# Tuning a minibinder against ribosomal protein L13

The target is 50S ribosomal protein L13 from Candidatus Woesearchaeota archaeon.

Target sequence: MIINGENLILGRLANYVAKAALLGEEIKIVNCEKVVVTGNKANIIGDYKHRIERGHNVAGPFYARQPDKLLRRAIRGMLPYKVARGRDAYSRIFCYNQIPDALKNADLETVDMLNINRNKAGKFVTLRTVCKEIGDYGR

Starting binder: DDEDESLFDIFYEYLENGGDPDDFLDYFYKNYPDLAKDFFLYFSDPDPISSLVDLYDEYKSLQ

All structures and binding outcomes here are computed, not measured.

## 1. D2G/L55A

Q: Could you check whether D2G/L55A gives the target a stronger predicted partner than the starting design?

A: No, a far weaker one, with no reliable bound model. Binder Asp2 only grazes target Lys82, whereas Leu55, in helix 4, rests against target Lys19 and Met78. Alanine probably leaves a hydrophobic gap, though neither mutation is tested alone.

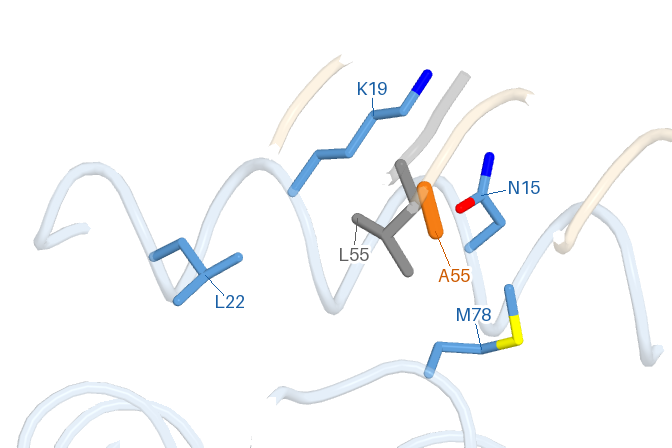
L55A near target Lys19 and Met78, with the old side chain gray, the new one orange and target residues blue. The close-ups each come from a single predicted structure, whose polar contacts are dashed; only those that persist from model to model count as bonds in the text.

## 2. L7V/F8M

Q: Does L7V/F8M reduce the binder's modelled hold on the target?

A: Yes, the modelled hold is reduced, and the binder's placement becomes uncertain. Both original helix 1 residues form backbone hydrogen bonds with target Gly77, and Phe8 lies against target Met78, Leu79 and Pro80. Losing the ring, or adding a helix-disfavoring valine, may disturb this close fit.

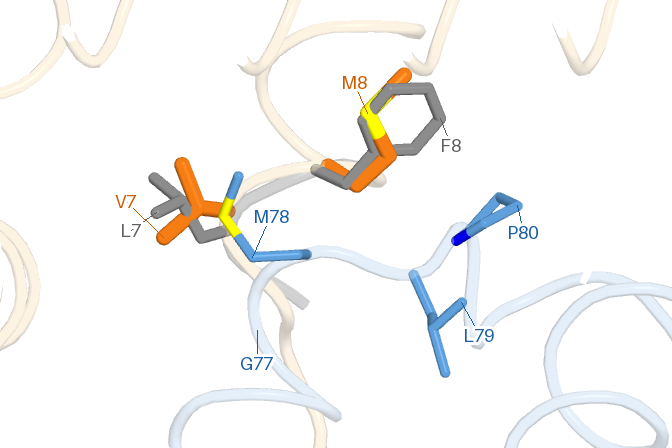
L7V/F8M beside target Gly77, Met78, Leu79 and Pro80.

## 3. D9I/S51E

Q: Is predicted binding better after D9I/S51E, or not?

A: It is predicted to be much worse, and no dependable complex emerges. In helix 1, Asp9 hydrogen-bonds to the backbone of target Tyr81 and Lys82, which an isoleucine side chain cannot do. Enlarging helix 4's Ser51, beside target Asn15, may also contribute.

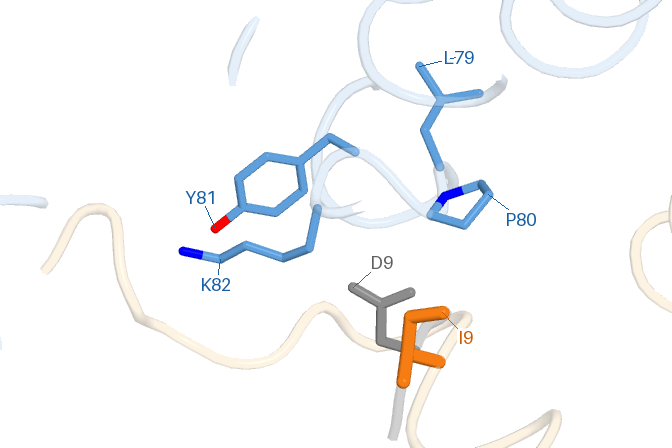
D9I beside target Pro80, Tyr81 and Lys82.

## 4. S44Y/E58F

Q: Is the S44Y/E58F variant a stronger or weaker predicted binder than the starting design?

A: Stronger in the prediction, so it becomes the working design. In helix 3, Tyr44 keeps a backbone hydrogen bond to target Thr38, adds packing against target Val37 and Ile44, and hydrogen-bonds to target Asp47. In helix 4, Phe58 extends the contact with target Lys19 to Leu22 and Leu23. Either ring could help by covering nonpolar surface.

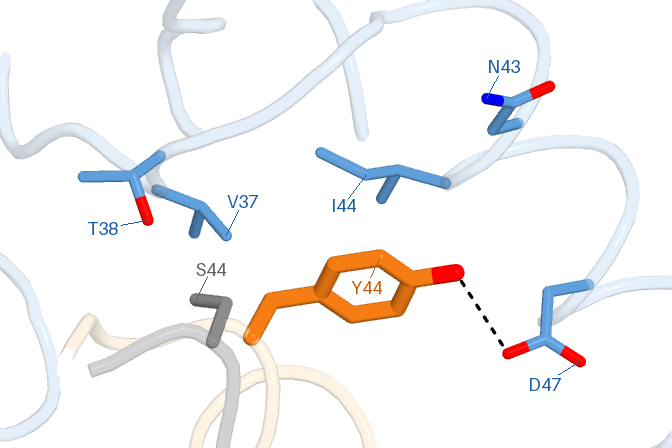
S44Y among target Val37, Thr38, Ile44 and Asp47.

## 5. K37R/F58E

Q: Does K37R/F58E give the target a stronger predicted partner than the working design?

A: No, a weaker one is expected. Binder position 37, in helix 3, trades target Ile52 for contact with Arg51 and a hydrogen bond to the His56 backbone. Glu58 keeps none of the phenylalanine's contacts, which seems the likelier cost.

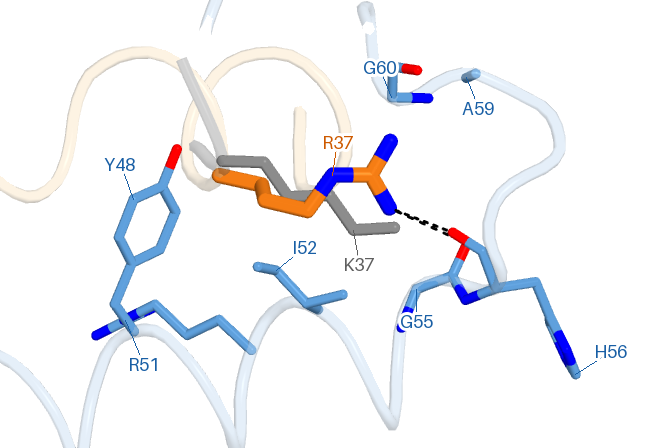
K37R near target Arg51, Ile52 and His56.

## 6. K37Y/F58T

Q: May I ask whether K37Y/F58T loosens the computed hold?

A: Yes, the computed hold drops sharply, leaving no trustworthy bound structure. Threonine is probably too short to replace binder Phe58 against target Leu22 and Leu23. Tyrosine may also fit poorly where binder Lys37 meets target Ile52.

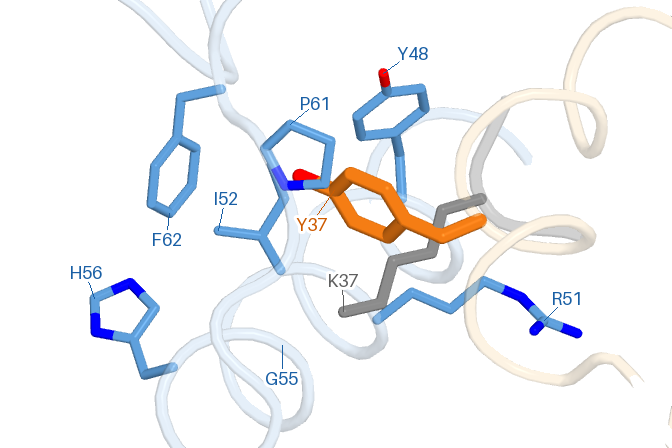
K37Y near target Tyr48, Arg51 and Ile52.

## 7. D38E/L55F

Q: Is modelled binding better after D38E/L55F, or not?

A: Not better; it is modelled as about unchanged, and neither mutation is kept. In helix 3, Glu38 preserves the salt bridge to target Arg73. Binder Phe55 adds target Ala18, Leu22 and Pro80 to the leucine's contacts, while others come and go elsewhere. Touching more residues need not improve a design.

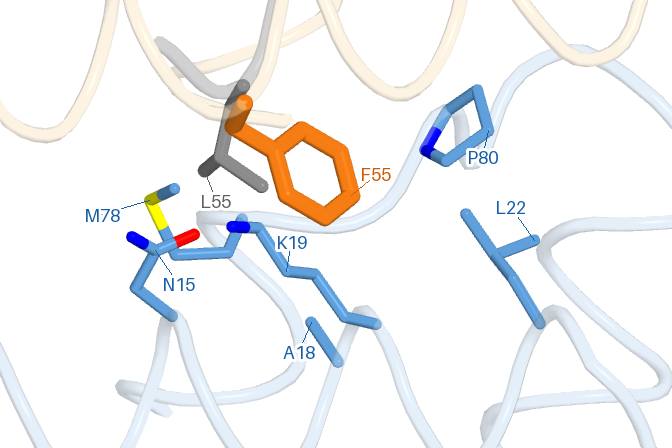
L55F among target Ala18, Leu22, Met78 and Pro80.

## 8. Y29F/F58E

Q: Should we expect the Y29F/F58E variant to bind more strongly or more weakly?

A: More weakly, by prediction. Binder position 29, in helix 2, leans on target Arg51 with either ring. Glu58 merely brushes target Leu23, again suggesting that this patch prefers phenylalanine to an acid.

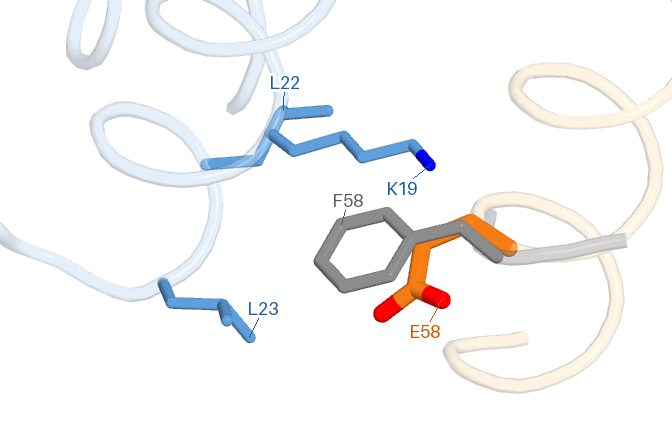
F58E opposite target Lys19, Leu22 and Leu23.

## 9. K37W/F58M

Q: Could you check whether K37W/F58M makes a stronger predicted partner?

A: No, a much weaker one, which cannot be placed reliably on the target. Tryptophan may be too bulky for binder Lys37's spot near target Ile52, and flexible methionine may replace the Phe58 ring poorly. Their effects cannot be separated.

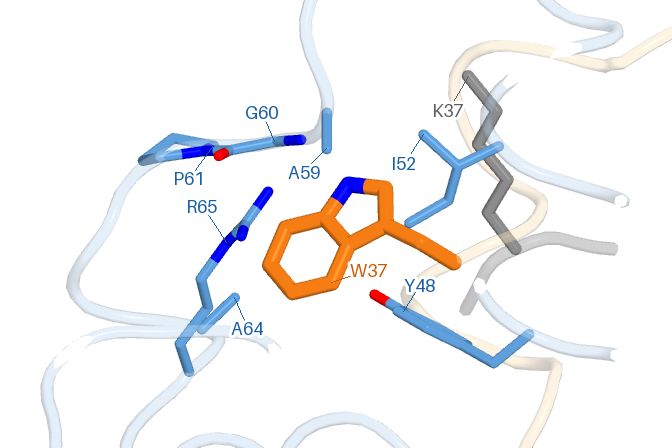
K37W near target Tyr48, Ile52 and Pro61.

## 10. D34G/F40Y

Q: Does D34G/F40Y reduce the expected hold?

A: No, the expected hold is essentially unaffected, and the working design stays. In helix 3, Gly34 gives up the aspartate's contact with target Asn57. Binder Tyr40 still lies against target Tyr48 and Arg51 and adds a hydrogen bond to the target's Ile44 backbone. The changes may be minor or may cancel.

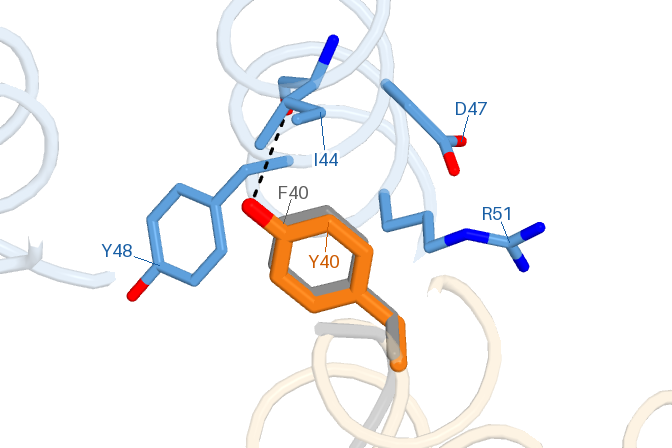
F40Y among target Ile44, Asp47, Tyr48 and Arg51.

## 11. S6T/F39Y

Q: Is computed binding better after S6T/F39Y, or not?

A: Better, yes, and both mutations carry forward. In the binder's opening loop, Thr6 keeps serine's hydrogen bond to the target's Leu79 backbone and newly touches target Arg76 and Tyr81, perhaps through its extra methyl group. In helix 3, Tyr39 retains target Gly77 but loses Ala74. Neither mutation can take sole credit.

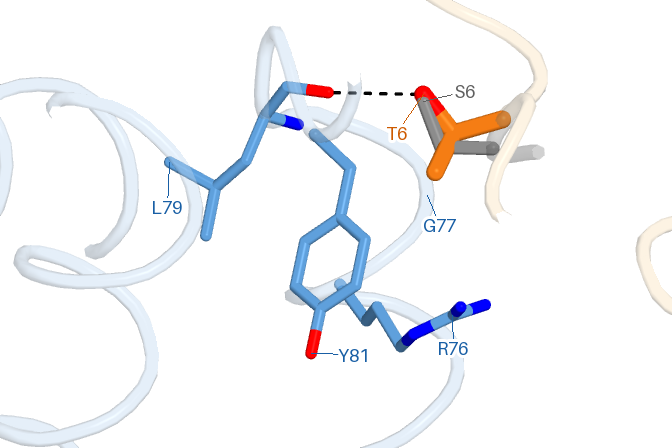
S6T beside target Arg76, Gly77, Leu79 and Tyr81.

## 12. Y29F/S51D

Q: Is the Y29F/S51D variant modelled as stronger or weaker than the working design?

A: It is modelled as stronger, and both mutations stay. Binder Asp51 exchanges a backbone hydrogen bond to target Asn15 for a salt bridge with Arg12. Binder Phe29 settles against target Arg51, which the tyrosine only skims in this background. Charge pairing and packing could each contribute.

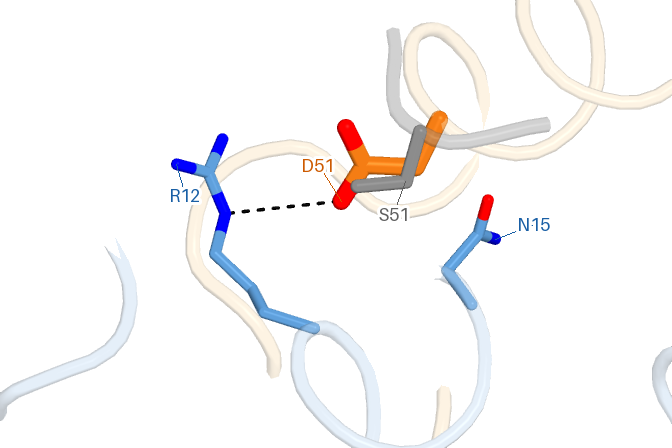
S51D near target Arg12 and Asn15.

## 13. D2P/K37R

Q: Does D2P/K37R give the target a stronger predicted partner?

A: Yes, a stronger one is predicted, and it becomes the working design. The contacts do not explain why: binder loop position 2 has no lasting contact either way, and Arg37 keeps target Arg51 while losing Ile52. K37R and Y29F have now each appeared in an improvement, which points toward F58E as the liability in variants 5 and 8.

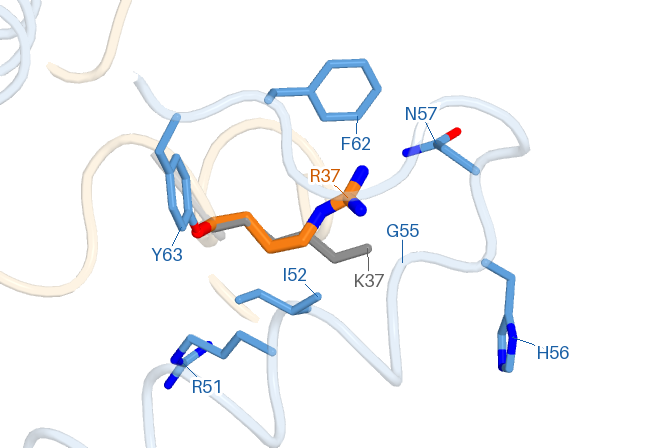
K37R near target Arg51, Ile52 and His56.

## 14. P46A/D54Q

Q: May I ask whether P46A/D54Q reduces the modelled hold?

A: Yes, the modelled hold weakens. The binder's loop residue Pro46 nestles against target Ile9 and Thr38, while alanine hardly reaches the surface. In helix 4, neutral Gln54 forfeits the salt bridge to target Lys19. Either loss could matter.

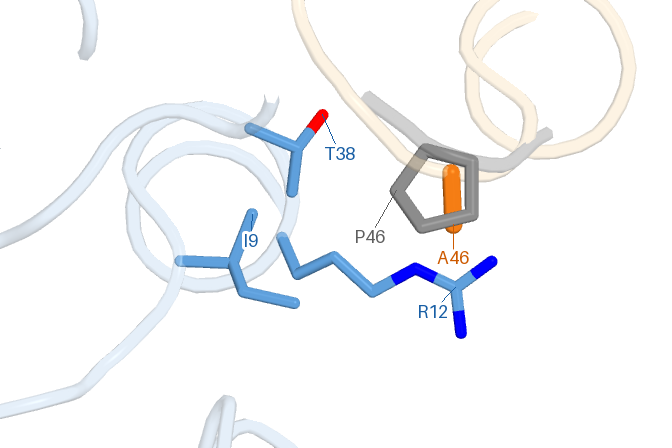
P46A near target Ile9, Arg12 and Thr38.

## 15. E3W/L62D

Q: Is predicted binding better after E3W/L62D, or not?

A: It is predicted to be worse. In the opening loop, Trp3 loses a backbone hydrogen bond to target Arg76. In helix 4, Asp62 replaces packing and a backbone hydrogen bond to target Arg85 with a salt bridge. A charge pair near the chain's end may not repay those losses.

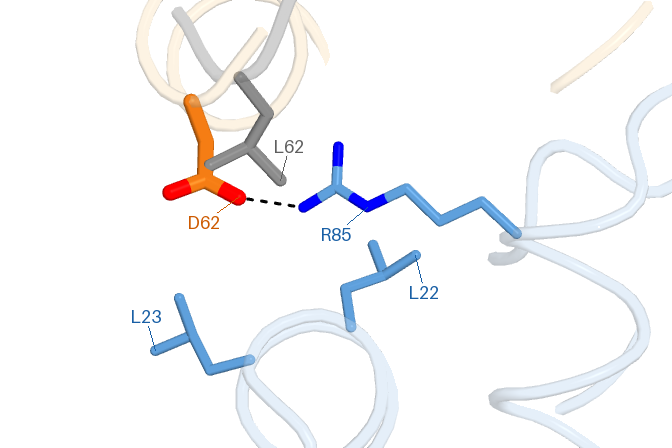
L62D near target Leu22, Leu23 and Arg85.

## 16. F40Y/Y42L

Q: Is the F40Y/Y42L variant a stronger or weaker predicted binder?

A: Neither; it is predicted to be about on par and is not kept. Binder Tyr40 again hydrogen-bonds to the target's Ile44 backbone. Also in helix 3, Leu42 keeps target Met78 while swapping Gly11 for Ala74, so leucine may supply adequate packing here.

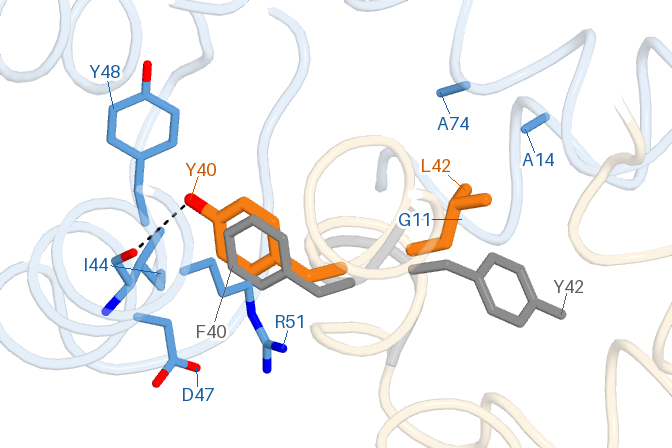
F40Y/Y42L near target Gly11, Ile44, Tyr48 and Ala74.

## What this target wants

The best design is variant 13, which carries D2P/S6T/Y29F/K37R/F39Y/S44Y/S51D/E58F and is predicted to bind far better than the start.

Final binder: DPEDETLFDIFYEYLENGGDPDDFLDYFFKNYPDLARDYFLYFYDPDPISDLVDLYDFYKSLQ

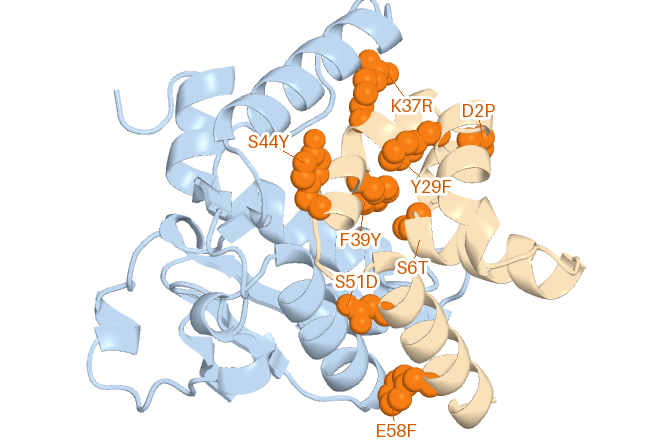
The final complex, with the target pale blue, the binder pale orange and side chains that differ from the start as orange spheres.

The predictions favor hydrophobic cover around target Met78 and Pro80, supplied by binder Leu7, Phe8, Tyr42, Leu52, Leu55 and Tyr59. They also favor designs with binder Phe58 over target Leu22 and Leu23, and binder Tyr44 against target Val37 and Ile44. Either phenylalanine or tyrosine appears acceptable at binder position 40.

Around this core, the favored binder uses small polar side chains, Thr6 and Asp9, to hydrogen-bond with the target's backbone from Leu79 to Lys82. Its acids at 38, 51 and 54 pair with target Arg73, Arg12 and Lys19, respectively, while its Phe29 and Arg37 rest on target Arg51.

Because every mutation comes in a pair, advice on single positions is inference. Within that limit, the predictions favor keeping binder Leu7, Phe8, Pro46, Leu55 and Leu62, and avoiding aromatic rings at 37, loss of the acids at 9 and 54, and glutamate, threonine or methionine at 58.